# Side-chain swaps in a minibinder against an Mth938-like domain-containing protein

The binder covers a surface of this Mth938-like domain-containing protein made of a strand edge, a patch of hydrophobic side chains and neighboring helices that carry charged residues. The binder has 63 residues, arranged as an N-terminal loop and two helices.

Target sequence: MNTGIEIREAHFPGRAPIDAYGNGGFRFAEMSHRGSLLCLPSGVHGWEPAQPPLLTVNDLELILEQASDIEILLVGTGMDLRRIPEDVKAILREHRITSDPMSTGAAVRTYNVLLAEDRAVAAALIAVE

Starting binder: DDPFPWYEANGDDPEEMTREFIDILAQQAARYRASGPDDDDIRFFLILLAALLRFLARRRRRR

The two are predicted to dock like this:
């Protein structure tokens, strides 16, 4: 069975800005991806968030494995702002990761800005139409 | 299957980028007025502000 490898394998190794979003997906690194993304120091990964919670235990494990390379995690919650569950924020904070929710569009723009300023930013982005 | 998402998000226009920074900061400030900031909100705002200041300094050098 190949599911664990797919979850951990990146569509693009390393970090890349998000060039465009909408139509249920994103463009980055000359590629298109339908669905949601986890943008981590390990790479840009496909992501299938559940309706809620936004982040599963498996998502958190992958993020926390890289915690030394992440100072802030942006959570793009879709068209409308949704809260990050406080227990999730507390776990991230224990590993020195600040987390903040935004609409997906704001999260993409903020991610690109912080990445360009060489900040240790990661993002969990829910796709929007 | 359409490969082009609708919204471009990574341009090189300095005025547009400055506007995006300001819009993000204003959006965060509006959230703070509604429900007050927690420690994560404060830290995030300071990171954004530092990034904006650094971006503005770089813009001056690009001439």
């Amino acid at each position: 069975m190949n599911t664990g490898i797919e979850i951990r394998e990146a569509h693009f190794p390393g970090r890349a800005p998000i060039d465009a979003y909408g139509n249920g997906g994103f463009r980055f690194a000359e590629m298109s991806h339908r669905g949601s993304l986890l943008c981590l120091p390990s790479g840009v990964h496909g992501w299938e968030p559940a309706q809620p919670p936004l982040l599963t235990v498996n998502d958190l494990e992958l993020i926390l494995e890289q915690a030394s390379d992440i100072e802030i995690l942006l959570v793009g919650t879709g068209m409308d702002l949704r809260r990050i569950p406080e227990d999730v924020k507390a776990i991230l904070r224990e590993h020195r990761i600040t987390s903040d929710p935004m609409s997906t569009g704001a999260a993409v723009r903020t991610y690109n800005v912080l990445l360009a300023e060489d900040r240790a930013v990661a993002a969990a982005l829910i796709a929007v139409e | 299957d359409d490969p082009f998402p609708w919204y471009e998000a990574n341009g090189d226009d300095p005025e547009e980028m400055t506007r995006e920074f300001i819009d993000i900061l204003a959006q965060q400030a509006a959230r703070y007025r509604a429900s007050g900031p927690d420690d994560d909100d404060i830290r995030f705002f300071l990171i954004l502000l530092a990034a904006l200041l650094r971006f503005l300094a770089r813009r001056r050098r690009r001439r």

All structures and outcomes here come from computational prediction, and real binding may differ. Each mutant carries swaps in the binder and is compared with the working design, the best one up to that point.

## Phe4→Asp + Asp40→Arg

This mutant ranks lower than the start and has no reliable pose. Asp40, in the binder's second helix, forms salt bridges with target Lys89 and Arg93, so an arginine there plausibly brings repulsion. Loop residue Phe4 hydrogen-bonds to target Asn23 through its backbone, which depends less on the side chain.

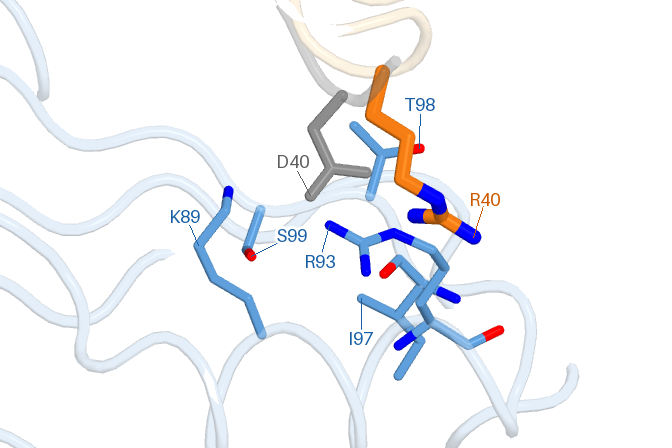
Asp40→Arg overlaid on the earlier pose near target Lys89, Arg93 and Thr98, with the old side chain gray, the new one orange and target residues blue. The close-ups each come from a single predicted structure, whose polar contacts are dashed; the description keeps to bonds found in a majority of the models.

## Arg43→Asn + Phe44→Gln

The pair is predicted to be strongly deleterious, and its placement is uncertain. In the second helix, Phe44 rests against target Ile72, Leu74, Asp100, Met102 and Thr110, while Arg43 hydrogen-bonds to target Thr98. Polar glutamine probably suits that largely hydrophobic patch poorly, though shortening Arg43 may also contribute.

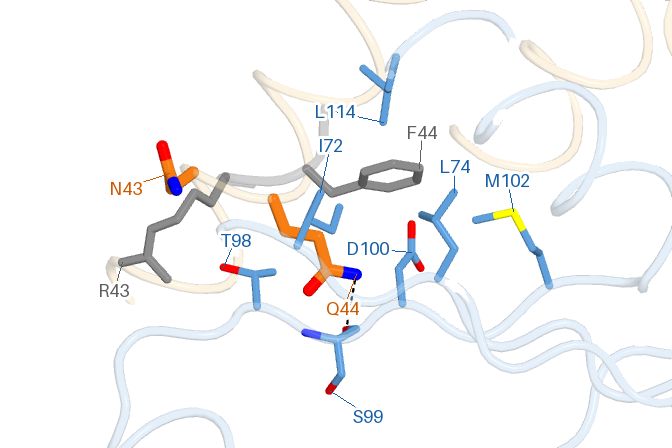
Arg43→Asn and Phe44→Gln with target Ile72, Leu74, Thr98 and Met102.

## Tyr7→Asn + Leu52→Phe

This mutant ranks higher and becomes the working design. In the loop, Asn7 keeps the tyrosine's backbone pairing and packing with target Tyr21 and adds a hydrogen bond to that residue's backbone, which may steady the loop. Position 52, in the second helix, has no consistent target contact before or after. Binder Gln27 also gains a hydrogen bond to the backbone of target Ser103. Neither swap can be credited alone.

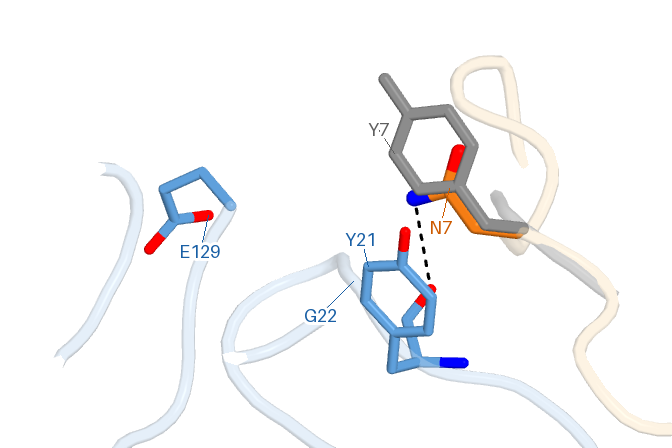
Tyr7→Asn beside target Tyr21, Gly22 and Glu129.

## Asp38→Tyr + Asp40→Asn

Replacing both acids is predicted to be deleterious. Asp38, in the loop between the helices, pairs with target Arg93, and Asp40 with Lys89 and Arg93. Neither replacement holds a lasting contact, which suggests that this basic patch favors negative charge.

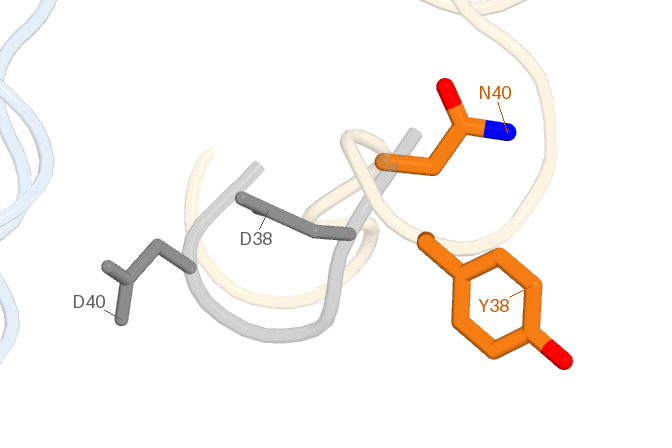
Asp38→Tyr and Asp40→Asn, with the old binder overlaid on the new pose and no target residue near enough to draw.

## Gln27→His + Arg54→Met

The mutant ranks below the working design. In the first helix, histidine loses the hydrogen bonds Gln27 makes to target Ser103. In the second, methionine only grazes target Glu117, where Arg54 forms a salt bridge. Polar contacts disappear at both sites, so the cost cannot be assigned to either.

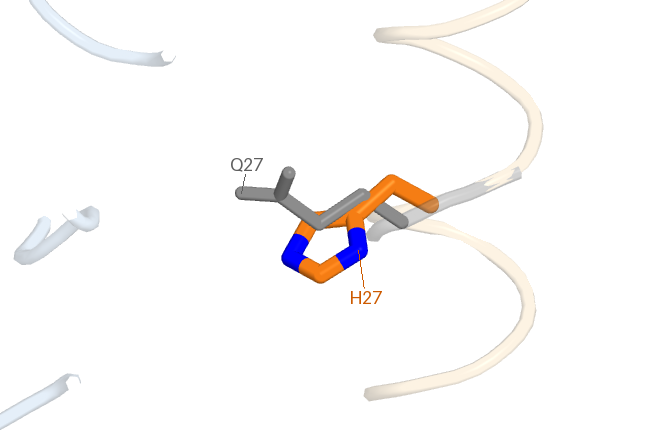
Gln27→His, with the old binder overlaid on the new pose and no target residue within drawing range.

## Ala51→Leu + Arg54→Lys

These second-helix swaps are predicted to be neutral and are not kept. Leucine reaches target Leu114 and Glu117, which alanine hardly meets, and lysine preserves the salt bridge to Glu117. The extra packing brings no evident gain.

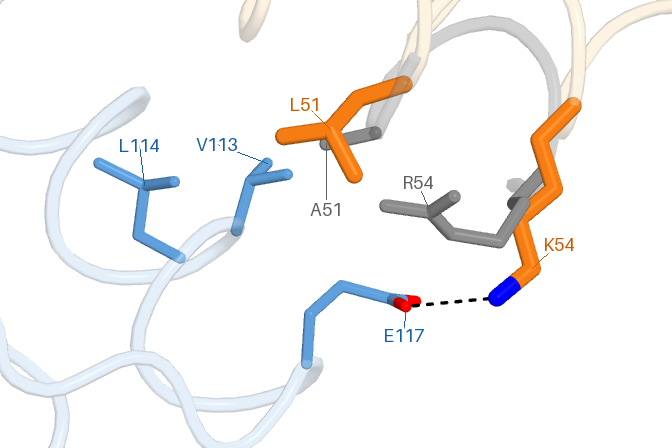
Ala51→Leu and Arg54→Lys facing target Val113, Leu114 and Glu117.

## Phe4→Leu + Ala9→Val

The ranking is essentially unchanged, so the working design stays. Leu4 only brushes target Asn23, without the earlier backbone hydrogen bond. Val9 retains backbone pairing with target Asp19 and adds packing on Val108, but drops the hydrogen bond to Asn112. Gains and losses along the loop may cancel.

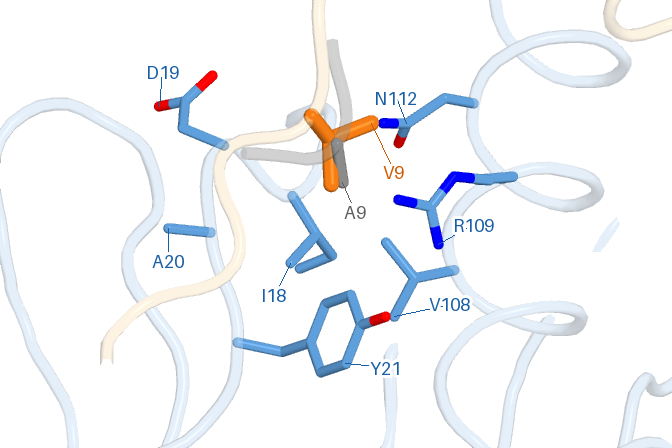
Ala9→Val among target Asp19, Tyr21, Val108 and Asn112.

## Phe21→Lys + Arg43→Leu

This mutant ranks far lower and cannot be placed with confidence. Phe21, in the first helix, lies against target Val113, a poor partner for a charged lysine. Arg43 in the working design forms a salt bridge with target Glu71 and a hydrogen bond to Thr98, and a leucine side chain can make neither. Either mismatch could explain the drop.

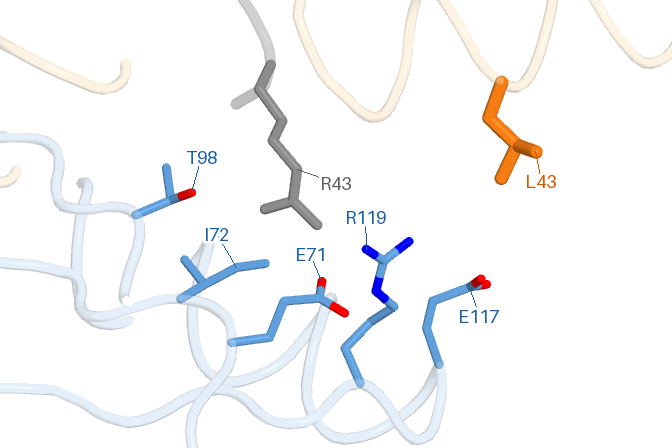
Arg43→Leu overlaid on the earlier pose near target Glu71, Thr98 and Arg119.

## Arg31→Asp + Arg43→His

The combination is predicted to be deleterious. Arg31, in the first helix, lies along target Leu81 and Pro101 and pairs with Asp100. The short aspartate gives up nearly all of this and brings an acid toward an acidic neighborhood. His43 keeps the hydrogen bond to target Thr98 but loses Glu71. Reduced reach at both positions is a plausible cause.

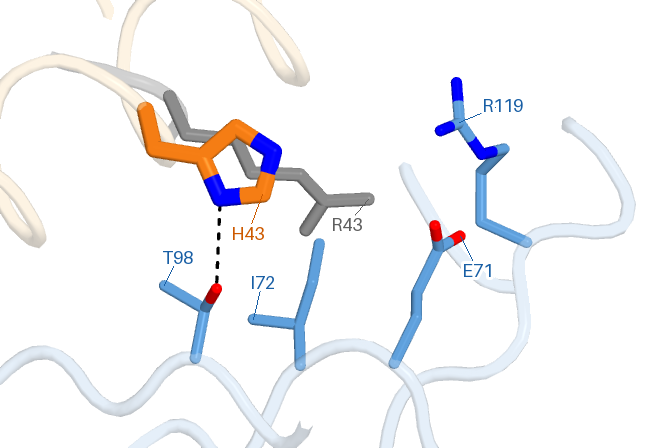
Arg43→His near target Glu71, Ile72, Thr98 and Arg119.

## Ala9→Val + Asn10→Ile

This mutant ranks about level with the working design and is set aside. The loop appears to slip by one residue: Val9 draws back, while Ile10 takes over backbone pairing with target Asp19 and contacts Tyr21, Val108 and Arg109. That pairing may make up for losing Asn10's hydrogen bond to Asp19.

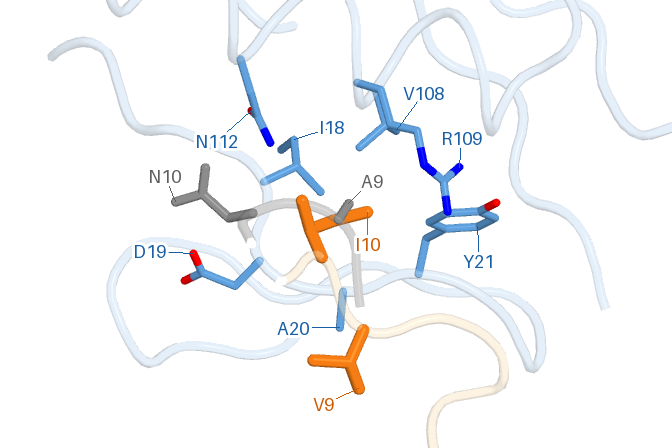
Ala9→Val and Asn10→Ile along target Asp19, Tyr21, Val108 and Arg109.

## Phe44→Val + Ala51→Lys

A large deleterious effect is predicted, with no dependable pose. Valine is hydrophobic but probably too small to span target Ile72, Leu74 and Met102 as Phe44 does. Lys51 also puts a charge where alanine sits near target Val113 and Leu114, so the loss may be shared.

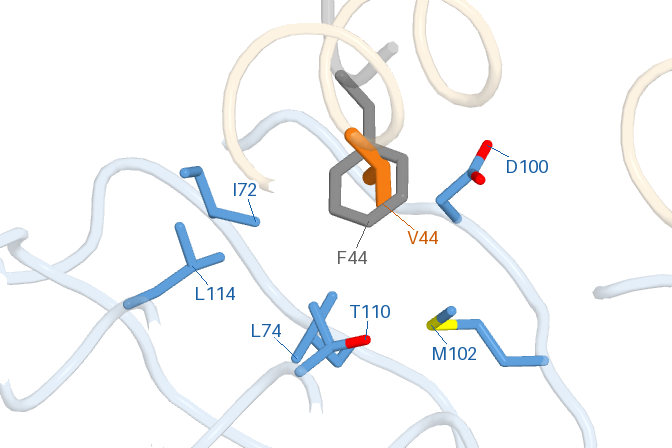
Phe44→Val overlaid on the earlier pose among target Ile72, Leu74, Met102 and Thr110.

## Phe4→Asp + Ser35→Glu

The predicted effect is neutral, and neither swap is carried forward. Asp4 keeps only a faint contact with target Asn23. Glu35, in the first helix, reaches target Arg83, where serine has no regular partner. Since Asp4 is tolerated here, Asp40→Arg looks the likelier cause of the first mutant's decline.

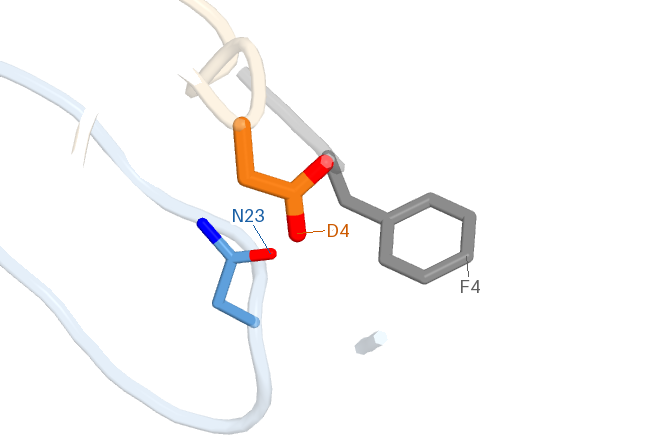
Phe4→Asp next to target Asn23.

## Glu20→Leu + Ala51→Leu

This mutant ranks lower. Leu20, in the first helix, contacts target Ala106 and Arg109 but forfeits the glutamate's salt bridge to Arg109. Leu51 settles against target Val113, Leu114 and Glu117, while binder Phe21 loses Val113. Leu51 is tolerated alongside Lys54, so the missing salt bridge is the stronger suspect.

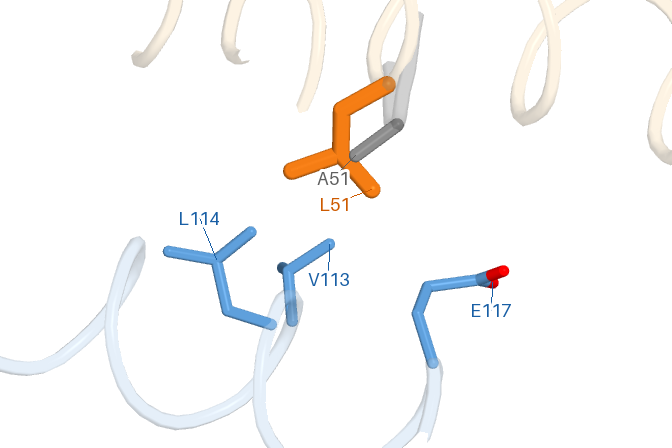
Ala51→Leu against target Val113, Leu114 and Glu117.

## Asp2→Asn + Ala9→Leu

The ranking holds steady, and the working design is retained. Position 2 just skims target Asn23 in either form. Leu9 spreads over target Ile18, Tyr21, Val108 and Arg109 and keeps backbone pairing with Asp19, but loses the hydrogen bond to Asn112. As with valine, added bulk seems to fit without helping.

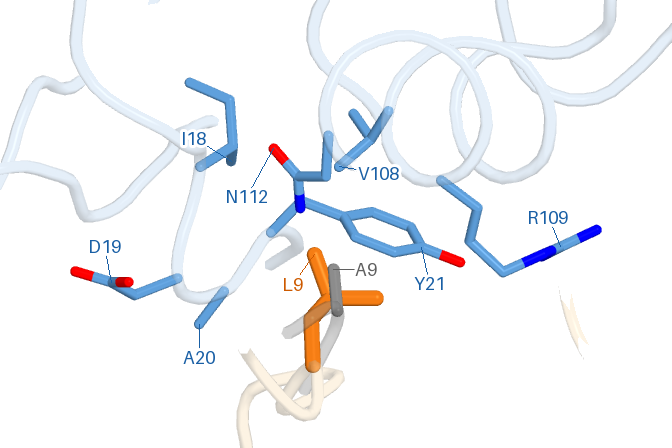
Ala9→Leu among target Ile18, Asp19, Tyr21, Val108 and Arg109.

## Arg31→Tyr + Arg54→Glu

This pair is predicted to be strongly beneficial, and the mutant becomes the working design. Tyr31 keeps the packing on target Leu81 and Pro101, a nonpolar surface that may suit a flat ring, and gives up the salt bridge to Asp100. Glu54 trades a salt bridge with target Glu117 for a like-charge approach, but no longer sets a positive charge near target Arg119. Binder Gly11, Phe21 and Ile24 gain contacts with target Arg109.

Neither lost salt bridge is evidently essential. The contacts do not fully explain so large a gain, and the share of each swap is unknown.

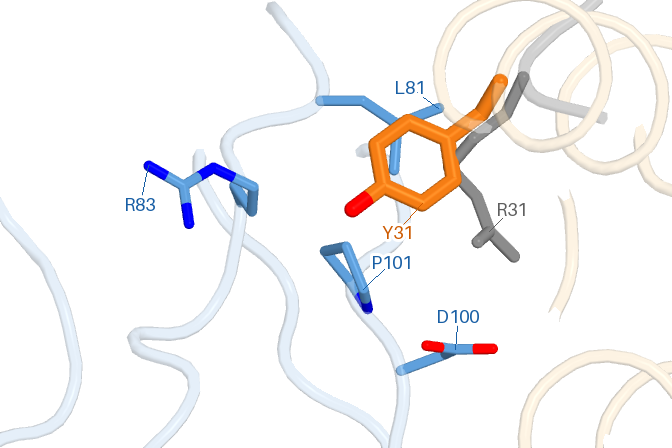
Arg31→Tyr beside target Leu81, Arg83, Asp100 and Pro101.

## Asn10→Glu + Glu20→Lys

The mutant ranks lower and is not kept. Glu10 still hydrogen-bonds to target Asn112 and pairs with the backbone of Asp19, but places an acid beside that aspartate. Lys20 turns the salt bridge with target Arg109 into a like-charge contact. Binder Asp12 picks up a salt bridge to Arg109, apparently too little to offset the repulsion.

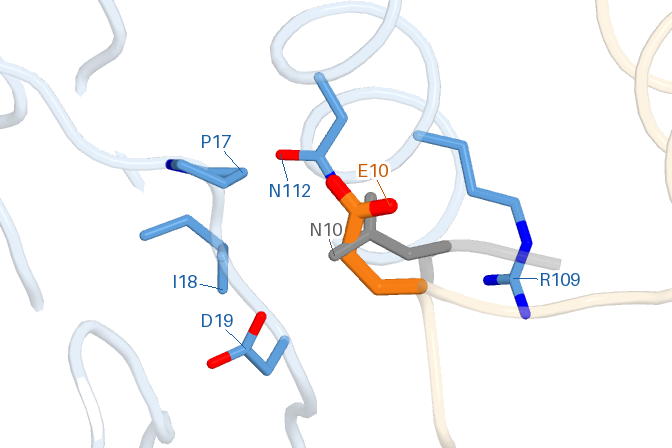
Asn10→Glu near target Pro17, Asp19, Arg109 and Asn112.

## Tyr7→Asn + Leu52→Phe + Arg31→Tyr + Arg54→Glu

The best design overall carries these four swaps. It ranks far higher than the start, and its interface is predicted with confidence. Here binder Phe52 does reach the target, at Thr110 and Val113.

Final binder: DDPFPWNEANGDDPEEMTREFIDILAQQAAYYRASGPDDDDIRFFLILLAAFLEFLARRRRRR

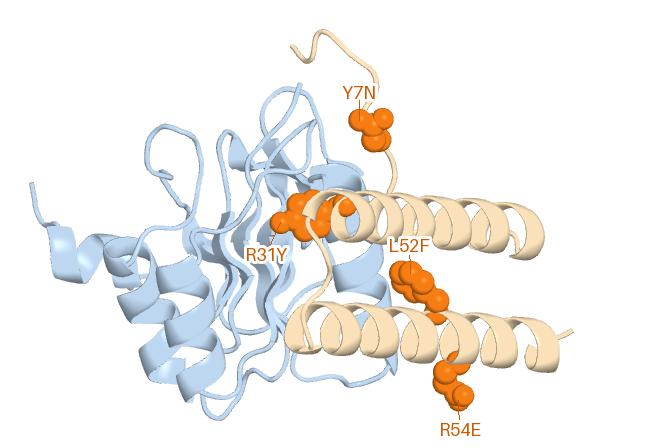
The whole final complex, with the target pale blue, the binder pale orange and the changed side chains as orange spheres.

## What the target favors

The predictions favor a large hydrophobic side chain at binder position 44, over target Ile72, Leu74 and Met102, and another at 21, against Val113. Tyrosine at 31 suits target Leu81 and Pro101. Acids are preferred at 20, facing target Arg109, and around 38 and 40, facing Lys89 and Arg93. Arginine is the safest choice at 43, since every mutant replacing it ranks lower.

The binder's loop pairs with the backbone of target Asp19 and Tyr21, with asparagine favored at 7. Positions 2, 4, 9 and 51 accept some variation without gain, and 54 need not be basic.

The predictions argue against shrinking Phe44 or making it polar, charging position 21, shortening 31 to an acid, and putting positive charge at 20 or 40. Every swap was tested with a partner, so these preferences remain inferences.